# Designing a minibinder for a clostridial hydrogenase iron-sulfur protein

The target is the iron-sulfur protein of an NAD(P)-dependent iron-only hydrogenase from Clostridia, or possibly one domain of it.

Target sequence: MKSLAELQKLKEEVESKIKLRHQEERIRVIVGMGTCGIAAGARDIINKLSDEIDKRNLGDITLTQVGCMGLCEKEPIIKIEKKDGSERTYGNIKADRVQKLVSEELVNERAVENWLITK

The starting binder has 72 residues: PSERERIRRLMREIEMLIEDLRERRRERRKVIHGPGPSDREMLEAIALLRSMLPILREMLREVEEEEARNHQ

In silico complex, binder last:
């Protein structure tokens, strides 16, 4: 039925599956969702980002949200962080700009220079 | 190590893993998309691990009762 060895093996299988969150992220995308960001449509931007990442099968991208980034007049703000420690911050990104931002930053790993807000 | 000690060790390891998963769930609720297990997958893992504990407690009880009878 269920032996100690079987339970040990089952525990190890569960532990192994959970530790597989390791598929190491290549790029982290961070969206500001403070009060100003919500009013500026940050939720629509997150939904569109998620759709684009899924459609392109980009399994090594982490999409996350944070609260206010302190730049309310430039929301929605999207920050791109790379594994080498470099980062770029984009302001005033609305849903109509998301496809190009994904294509350039997440696929081609190139900046969209006109949209940067200092980095 | 005796069978009793091995059962207790596995129980302790399961309890520690459950607690680690609960902490990781709290930290990961901000992630919308990304590599690794989802919140649902972590919750399912916790449920499975918890289901093993009653089985292990019964095994431990049986071993301890057998040991007690043998020392009487």
């Amino acid at each position: 039925m269920k032996s100690l060895a079987e339970l040990q093996k089952l525990k190890e299988e569960v532990e192994s599956k959970i530790k597989l969150r390791h598929q190491e992220e290549r790029i982290r995308v961070i969206v500001g969702m403070g009060t100003c960001g919500i009013a500026a449509g940050a939720r629509d931007i997150i939904n569109k980002l998620s759709d684009e990442i899924d459609k392109r099968n980009l399994g090594d991208i982490t999409l996350t949200q944070v609260g206010c980034m302190g730049l309310c007049e430039k929301e929605p703000i999207i920050k791109i962080e790379k594994k080498d420690g470099s980062e770029r911050t984009y302001g005033n990104i609305k849903a109509d700009r998301v496809q190009k931002l994904v294509s350039e930053e997440l696929v081609n790993e190139r900046a969209v220079e006109n949209w940067l807000i200092t980095k | 190590p005796s069978e009793r000690e091995r059962i207790r060790r596995l129980m302790r390891e399961i309890e520690m893993l459950i607690e680690d998963l609960r902490e990781r769930r709290r930290e990961r609720r901000k992630v919308i998309h990304g590599p690794g297990p989802s919140d649902r997958e972590m919750l399912e893992a916790i449920a499975l691990l918890r289901s093993m504990l009653p089985i292990l407690r019964e095994m431990l009880r049986e071993v301890e009762e057998e040991e007690a009878r043998n020392h009487q």

The site combines a helical stretch of the target, from Leu4 to His22, with a strand around Leu63. The binder lays two helices against the first and pairs a short strand with the second. All structures and binding outcomes here come from computer prediction, with none measured in an experiment.

Each candidate carries one or two swaps in the binder and is compared with the parent, the best design so far.

## The second helix and the strand

What does I55L do in the binder's second helix? Predicted binding is about the same, so the parent stays. Ile55 touches target Lys2 and Leu7, whereas leucine keeps only Leu7. The two side chains are alike in size and greasiness, and the Lys2 contact appears dispensable.

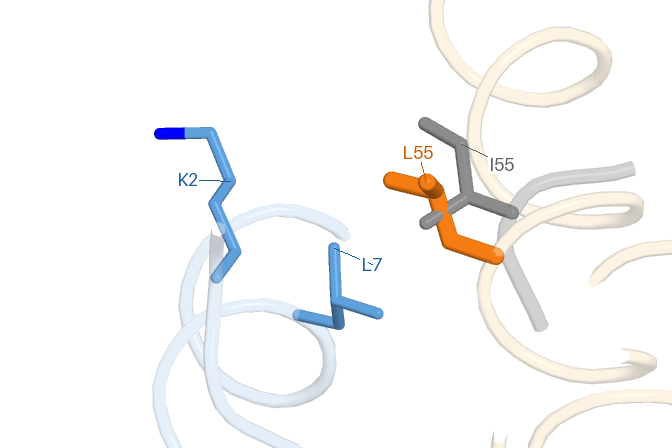
I55L beside target Lys2 and Leu7, with the old side chain gray, the new one orange and target residues blue. Here and below, any dashes link polar atoms that lie close in one sampled model; the text counts only contacts that most of the models share.

How does the binder respond to R29E with H33G? The pair is predicted to weaken binding and is set aside. In the parent, loop residue Arg29 has no lasting target contact. Strand residue His33 rests on target Ile53 and Leu63, hydrogen-bonds to Asp54 and pairs with the Leu63 backbone. The candidate cannot be placed reliably, so its contacts cannot explain the loss.

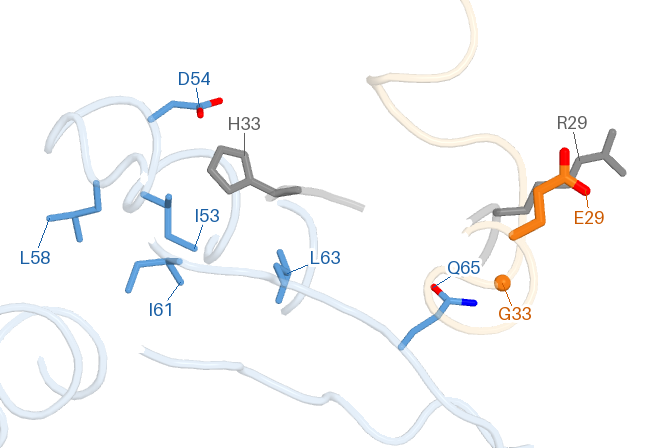
R29E and H33G, overlaid on the parent's pose, near target Ile53, Asp54, Leu63 and Gln65.

And H33G with P37M? This pair is predicted to strengthen binding and becomes the parent. Gly33 gives up the histidine's side-chain contacts but retains the backbone bond to target Leu63. In the following loop, Pro37 touched target Ile18, while the longer Met37 also reaches Arg21, and binder Pro35 gains a backbone hydrogen bond to that arginine. The loop may sit better, though neither swap can take the credit alone.

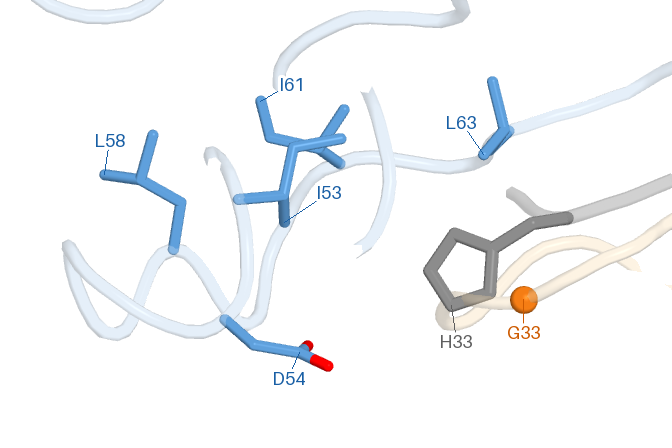
H33G with target Ile53, Asp54, Leu58, Ile61 and Leu63.

## The helical face

What follows from A45L and L56A, both in the second helix? Binding is predicted to weaken, and the parent stands. Leu45 presses against target Val14, which alanine only grazed, but Ala56 nearly loses the contact leucine made with target Leu7. Binder Pro35 and Gly36 also lose backbone bonds to the target. These losses may outweigh the added packing.

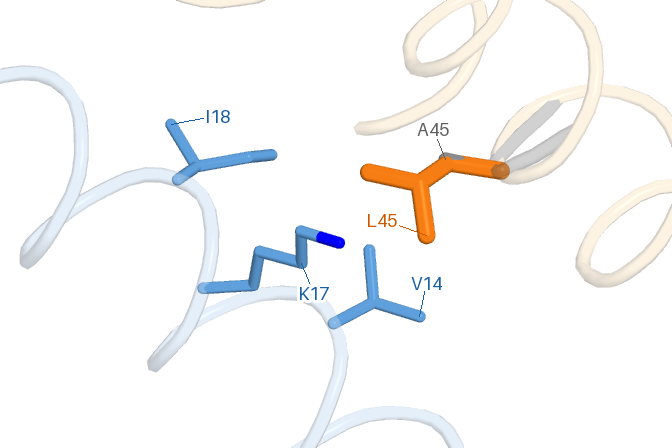
A45L with target Val14, Lys17 and Ile18, the parent overlaid on the candidate's pose.

How do A45F and I55S fare in the same helix? They are predicted to strengthen binding, and both are carried forward. Phe45 spreads across target Val14, Lys17 and Ile18, far beyond the reach of alanine. Ser55 only brushes target Met1 and Leu7, giving up isoleucine's packing on Leu7. A broad ring covering a largely nonpolar patch is the likelier source of the gain, although the swaps are not tested separately.

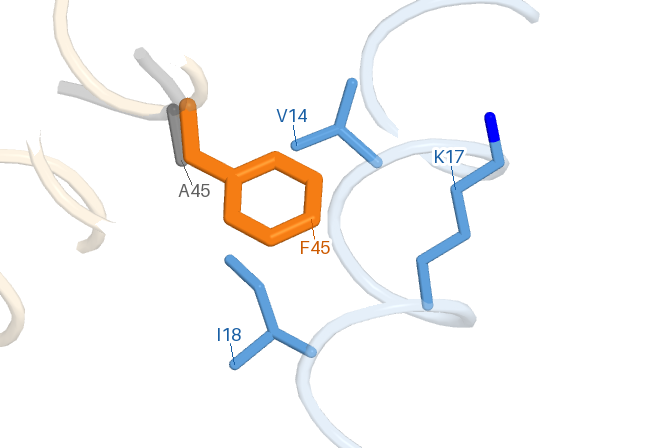
A45F with target Val14, Lys17 and Ile18.

What happens with G36M in the loop and L49M in the second helix? The model predicts much weaker binding, so neither is kept. Met49 adds target Lys11 to leucine's contact with Val14. Met36, however, loses the backbone hydrogen bonds that glycine made to target Arg21 and Thr62. Glycine can adopt backbone angles that other residues resist, and this loop may need that freedom.

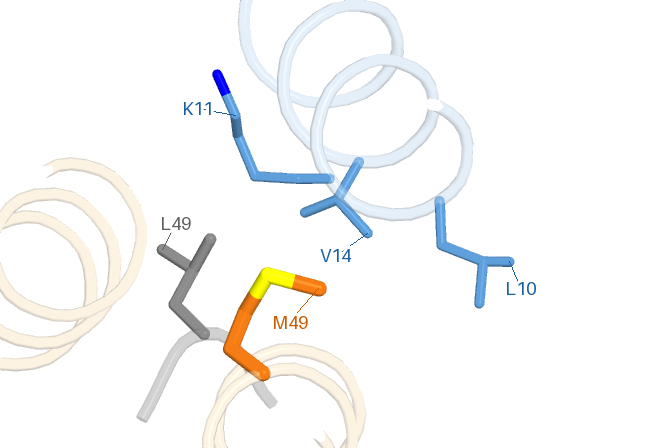
L49M with target Leu10, Lys11 and Val14.

What is the effect of I14K in the first helix? This swap is predicted to weaken binding sharply and is dropped. Ile14 lies against target Lys11, whose long hydrocarbon stem can serve as a nonpolar surface. The candidate has no dependable placement. Plausibly, lysine both spoils that packing and brings one positive charge close to another.

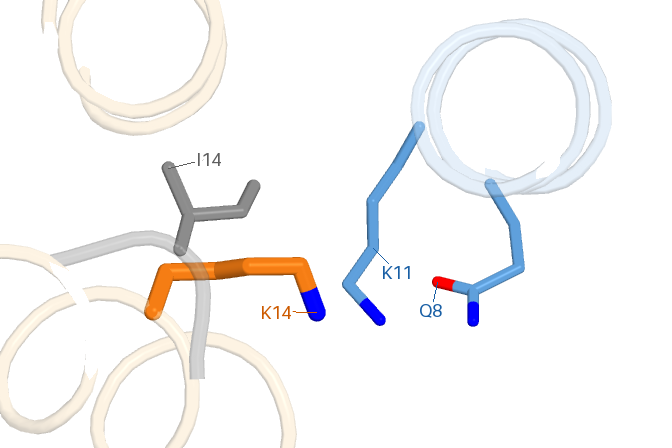
I14K with target Gln8 and Lys11.

## The strand, its loops and nearby helix contacts

Where do G33S and E41Q lead? Predicted binding weakens, leaving the parent in place. Ser33 preserves glycine's backbone bond to target Leu63. In the second helix, Glu41 formed a salt bridge with target Arg21, which neutral Gln41 hardly contacts. Binder Pro35 also loses its hold on target Arg21 and Thr62. The missing charge pair is a reasonable explanation, though serine may contribute.

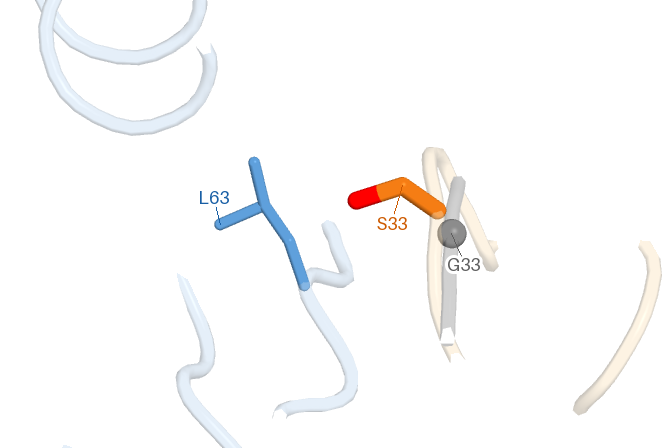
G33S with target Leu63.

What about L10F in the first helix and I32Y in the strand? A large drop in binding is predicted, and both are discarded. Phe10 keeps leucine's contacts with target Leu7, Gln8 and Lys11 and adds Leu4. Tyr32 keeps isoleucine's contacts with target Ile46, Leu63 and Thr64 and adds a hydrogen bond to Gln65. Binder Arg6 and Ile7 meanwhile lose target Leu4. The rings may disturb the fit, but the contacts do not readily explain so large a drop.

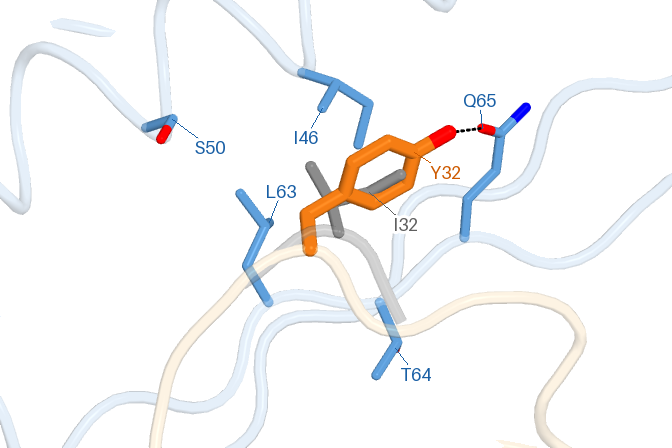
I32Y with target Ile46, Ser50, Leu63, Thr64 and Gln65.

How does the candidate with K30E and P35E compare? Its predicted binding is far weaker, and the parent remains. Lys30 pairs through its backbone with target Gln65, while Pro35 nestles among target Glu24, Glu25, Asp60 and Thr62. No trustworthy pose emerges for the candidate. Glutamate at 35 would face acidic neighbors and lack proline's rigidity, a possible cause that cannot be separated from K30E.

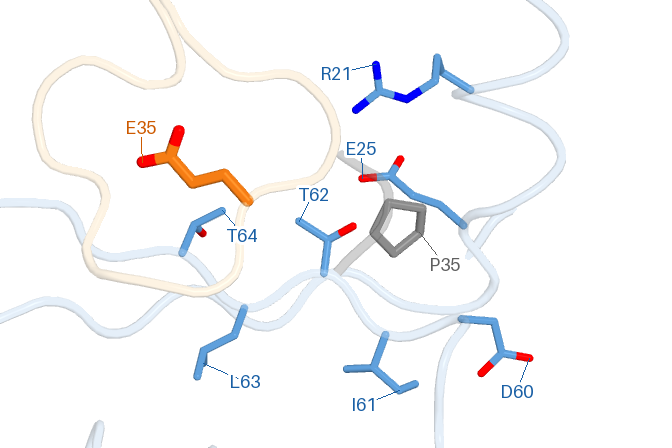
P35E, overlaid on the parent's pose, near target Arg21, Glu25, Asp60 and Thr62.

What comes of R28T and G34F, on either side of the strand? They are predicted to weaken binding greatly and go no further. Binder Arg28 only skimmed target Gln65 and Val66, and threonine makes no lasting contact. Gly34 lay lightly against target Ile61 and Thr62, whereas Phe34 meets Gly59. Binder Arg29 also loses its packing on target Ile30 and Val66, suggesting that the strand region has shifted.

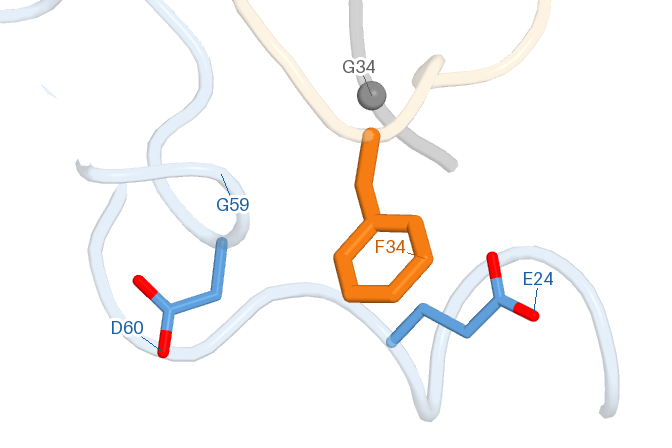
G34F with target Glu24, Gly59 and Asp60, the parent overlaid on the candidate's pose.

What does L48W do in the second helix? It is predicted to weaken binding, so leucine stays. Leu48 rests on target Val14, but tryptophan finds no stable target contact. The larger ring probably cannot fit where leucine does.

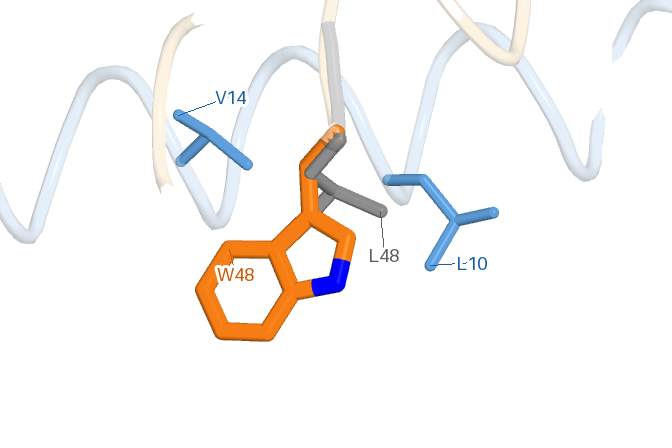
L48W with target Leu10 and Val14.

How do E13Q and G34I affect the complex? Computed binding falls steeply, and the parent is retained. Glu13, in the first helix, packs against target Lys11 and forms a salt bridge that glutamine cannot supply. Isoleucine puts a branched side chain at the end of the strand, where glycine had none. Either could matter, and the candidate's position is too uncertain to tell which.

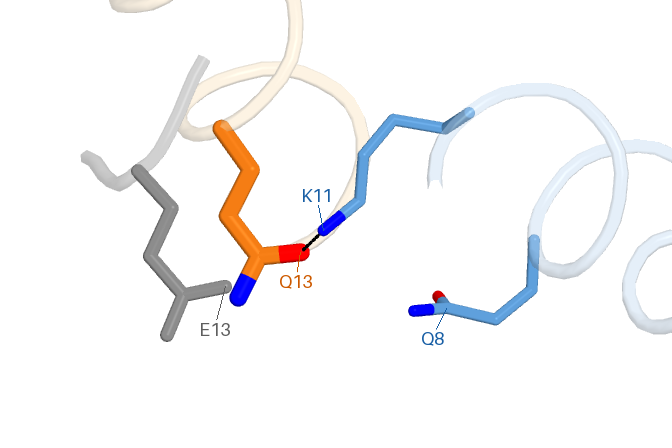
E13Q with target Gln8 and Lys11.

What results from L17Y in the first helix and M37Y in the loop? The two are predicted to weaken binding substantially and are not adopted. Tyr17 keeps leucine's contact with target Glu15 but trades Lys11 for Ile18. Tyr37 keeps methionine's contact with target Arg21, adds Ile18 and hydrogen-bonds to the backbone of Lys17 and Ile18. Binder Glu13 also stops packing on target Lys11. Looser coverage of that lysine may matter, but the cause is unclear.

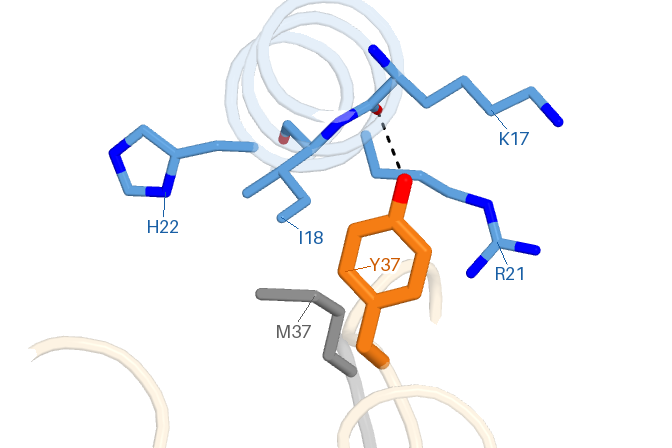
M37Y with target Lys17, Ile18, Arg21 and His22.

## Around target Arg21, His22 and Arg28

What does R29E do by itself? It is predicted to strengthen binding, and this candidate becomes the parent. Arg29 formed a salt bridge with target Glu81 but sat near the positive charges of target Arg28 and Lys79. Glu29 pairs with that Arg28, hydrogen-bonds to Thr64 and still packs on Thr64 and Val66. Binder Arg26 takes over the bridge to Glu81, though it too lies near target Arg28.

Better charge matching probably explains the gain. The same swap with H33G weakened predicted binding in the starting design, where Arg29 had no lasting contact, so its value seems to depend on the rest of the binder.

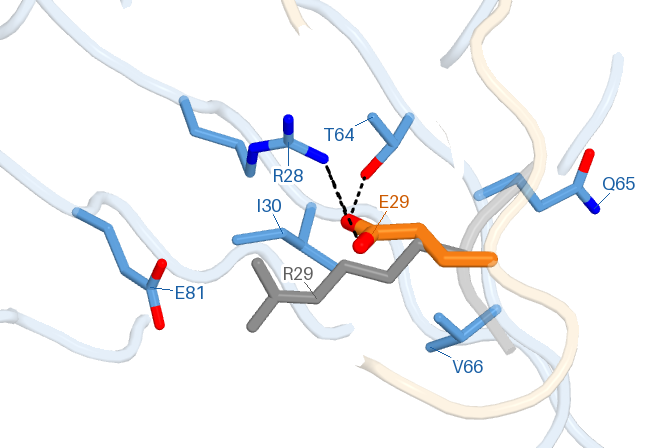
R29E with target Arg28, Ile30, Thr64, Val66 and Glu81.

How does the loop respond to G34I with M37N? Much weaker binding is predicted, and neither swap is retained. Gly34 sits lightly against target Ile61 and Thr62, while Met37 packs on target Arg21 and bonds through its backbone to Arg28. The candidate yields no reliable pose. Every replacement of Gly34 accompanies a large predicted loss, suggesting a need for glycine, although each comes with another swap.

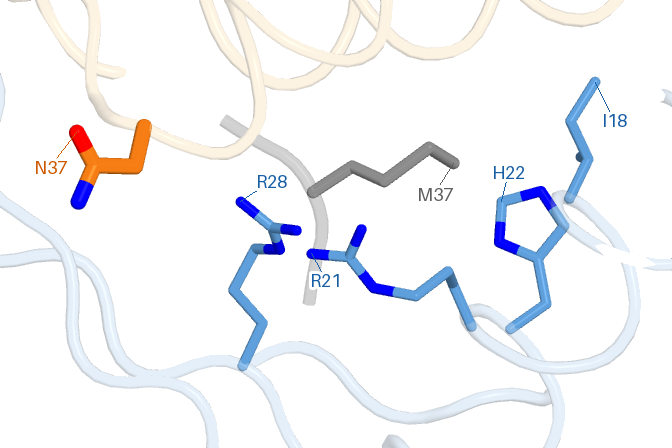
M37N, overlaid on the parent's pose, near target Ile18, Arg21, His22 and Arg28.

What changes with R24H in the first helix? Predicted binding is essentially unchanged, and the parent stays. Arg24 packs against target His22 and hydrogen-bonds to it, while histidine makes no lasting contact. That interaction appears to contribute little.

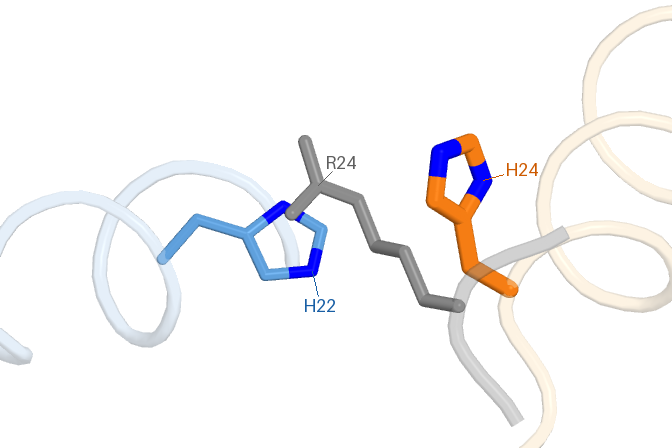
R24H with target His22.

And R24K with E29R? This candidate is predicted to bind more weakly and is set aside. Lys24 loses the contact with target His22. Arg29 regains the bridge to target Glu81, but gives up the hydrogen bond to Thr64 and again faces the like charge of target Arg28. Since losing the His22 contact made little difference with R24H, the reversal at 29 is the likelier cause.

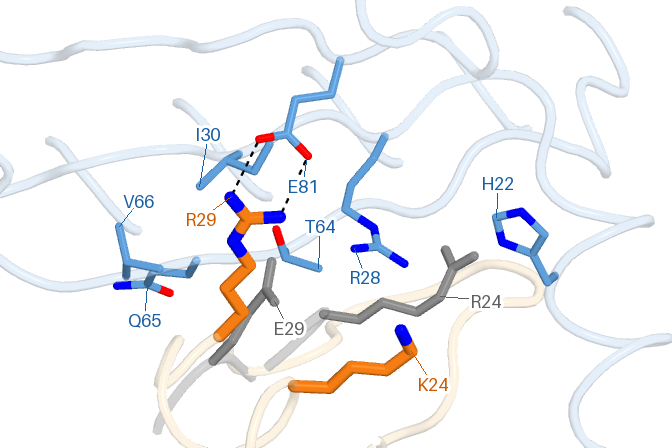
R24K and E29R with target His22, Arg28, Thr64, Val66 and Glu81.

## The whole interface

The best design carries R29E, H33G, P37M, A45F and I55S. It is predicted to bind far more strongly than the starting design, with a confidently modelled interface.

Final sequence: PSERERIRRLMREIEMLIEDLRERRREREKVIGGPGMSDREMLEFIALLRSMLPSLREMLREVEEEEARNHQ

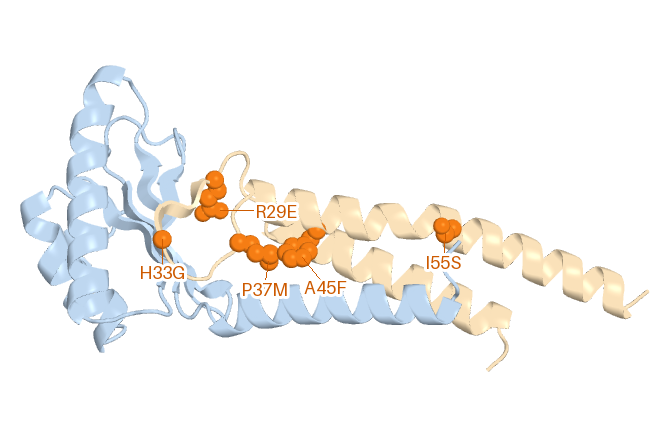
The final complex, with the target pale blue, the binder pale orange and side chains that differ from the start as orange spheres.

Along the target's helix, the predictions favor nonpolar side chains at binder positions 10, 14, 17, 48, 49, 52 and 56, covering the surface from target Leu7 to Glu15. Phenylalanine at 45 appears to suit the patch around target Val14 and Ile18. Positions 24 and 55 seem more forgiving.

At the strand, they favor backbone pairing through binder positions 30, 32 and 33, with isoleucine at 32, followed by a loop of Gly34, Pro35, Gly36 and Met37. Binder glutamates at 13, 29 and 41 match target Lys11, Arg28 and Arg21, respectively, though only 29 is tested alone.

The clearest things to avoid are lysine at 14 and tryptophan at 48. Paired swaps also argue against replacing the loop glycines at 34 and 36, placing an acid at 35, or adding aromatic bulk at 10, 17, 32 and 37, even where it makes new contacts.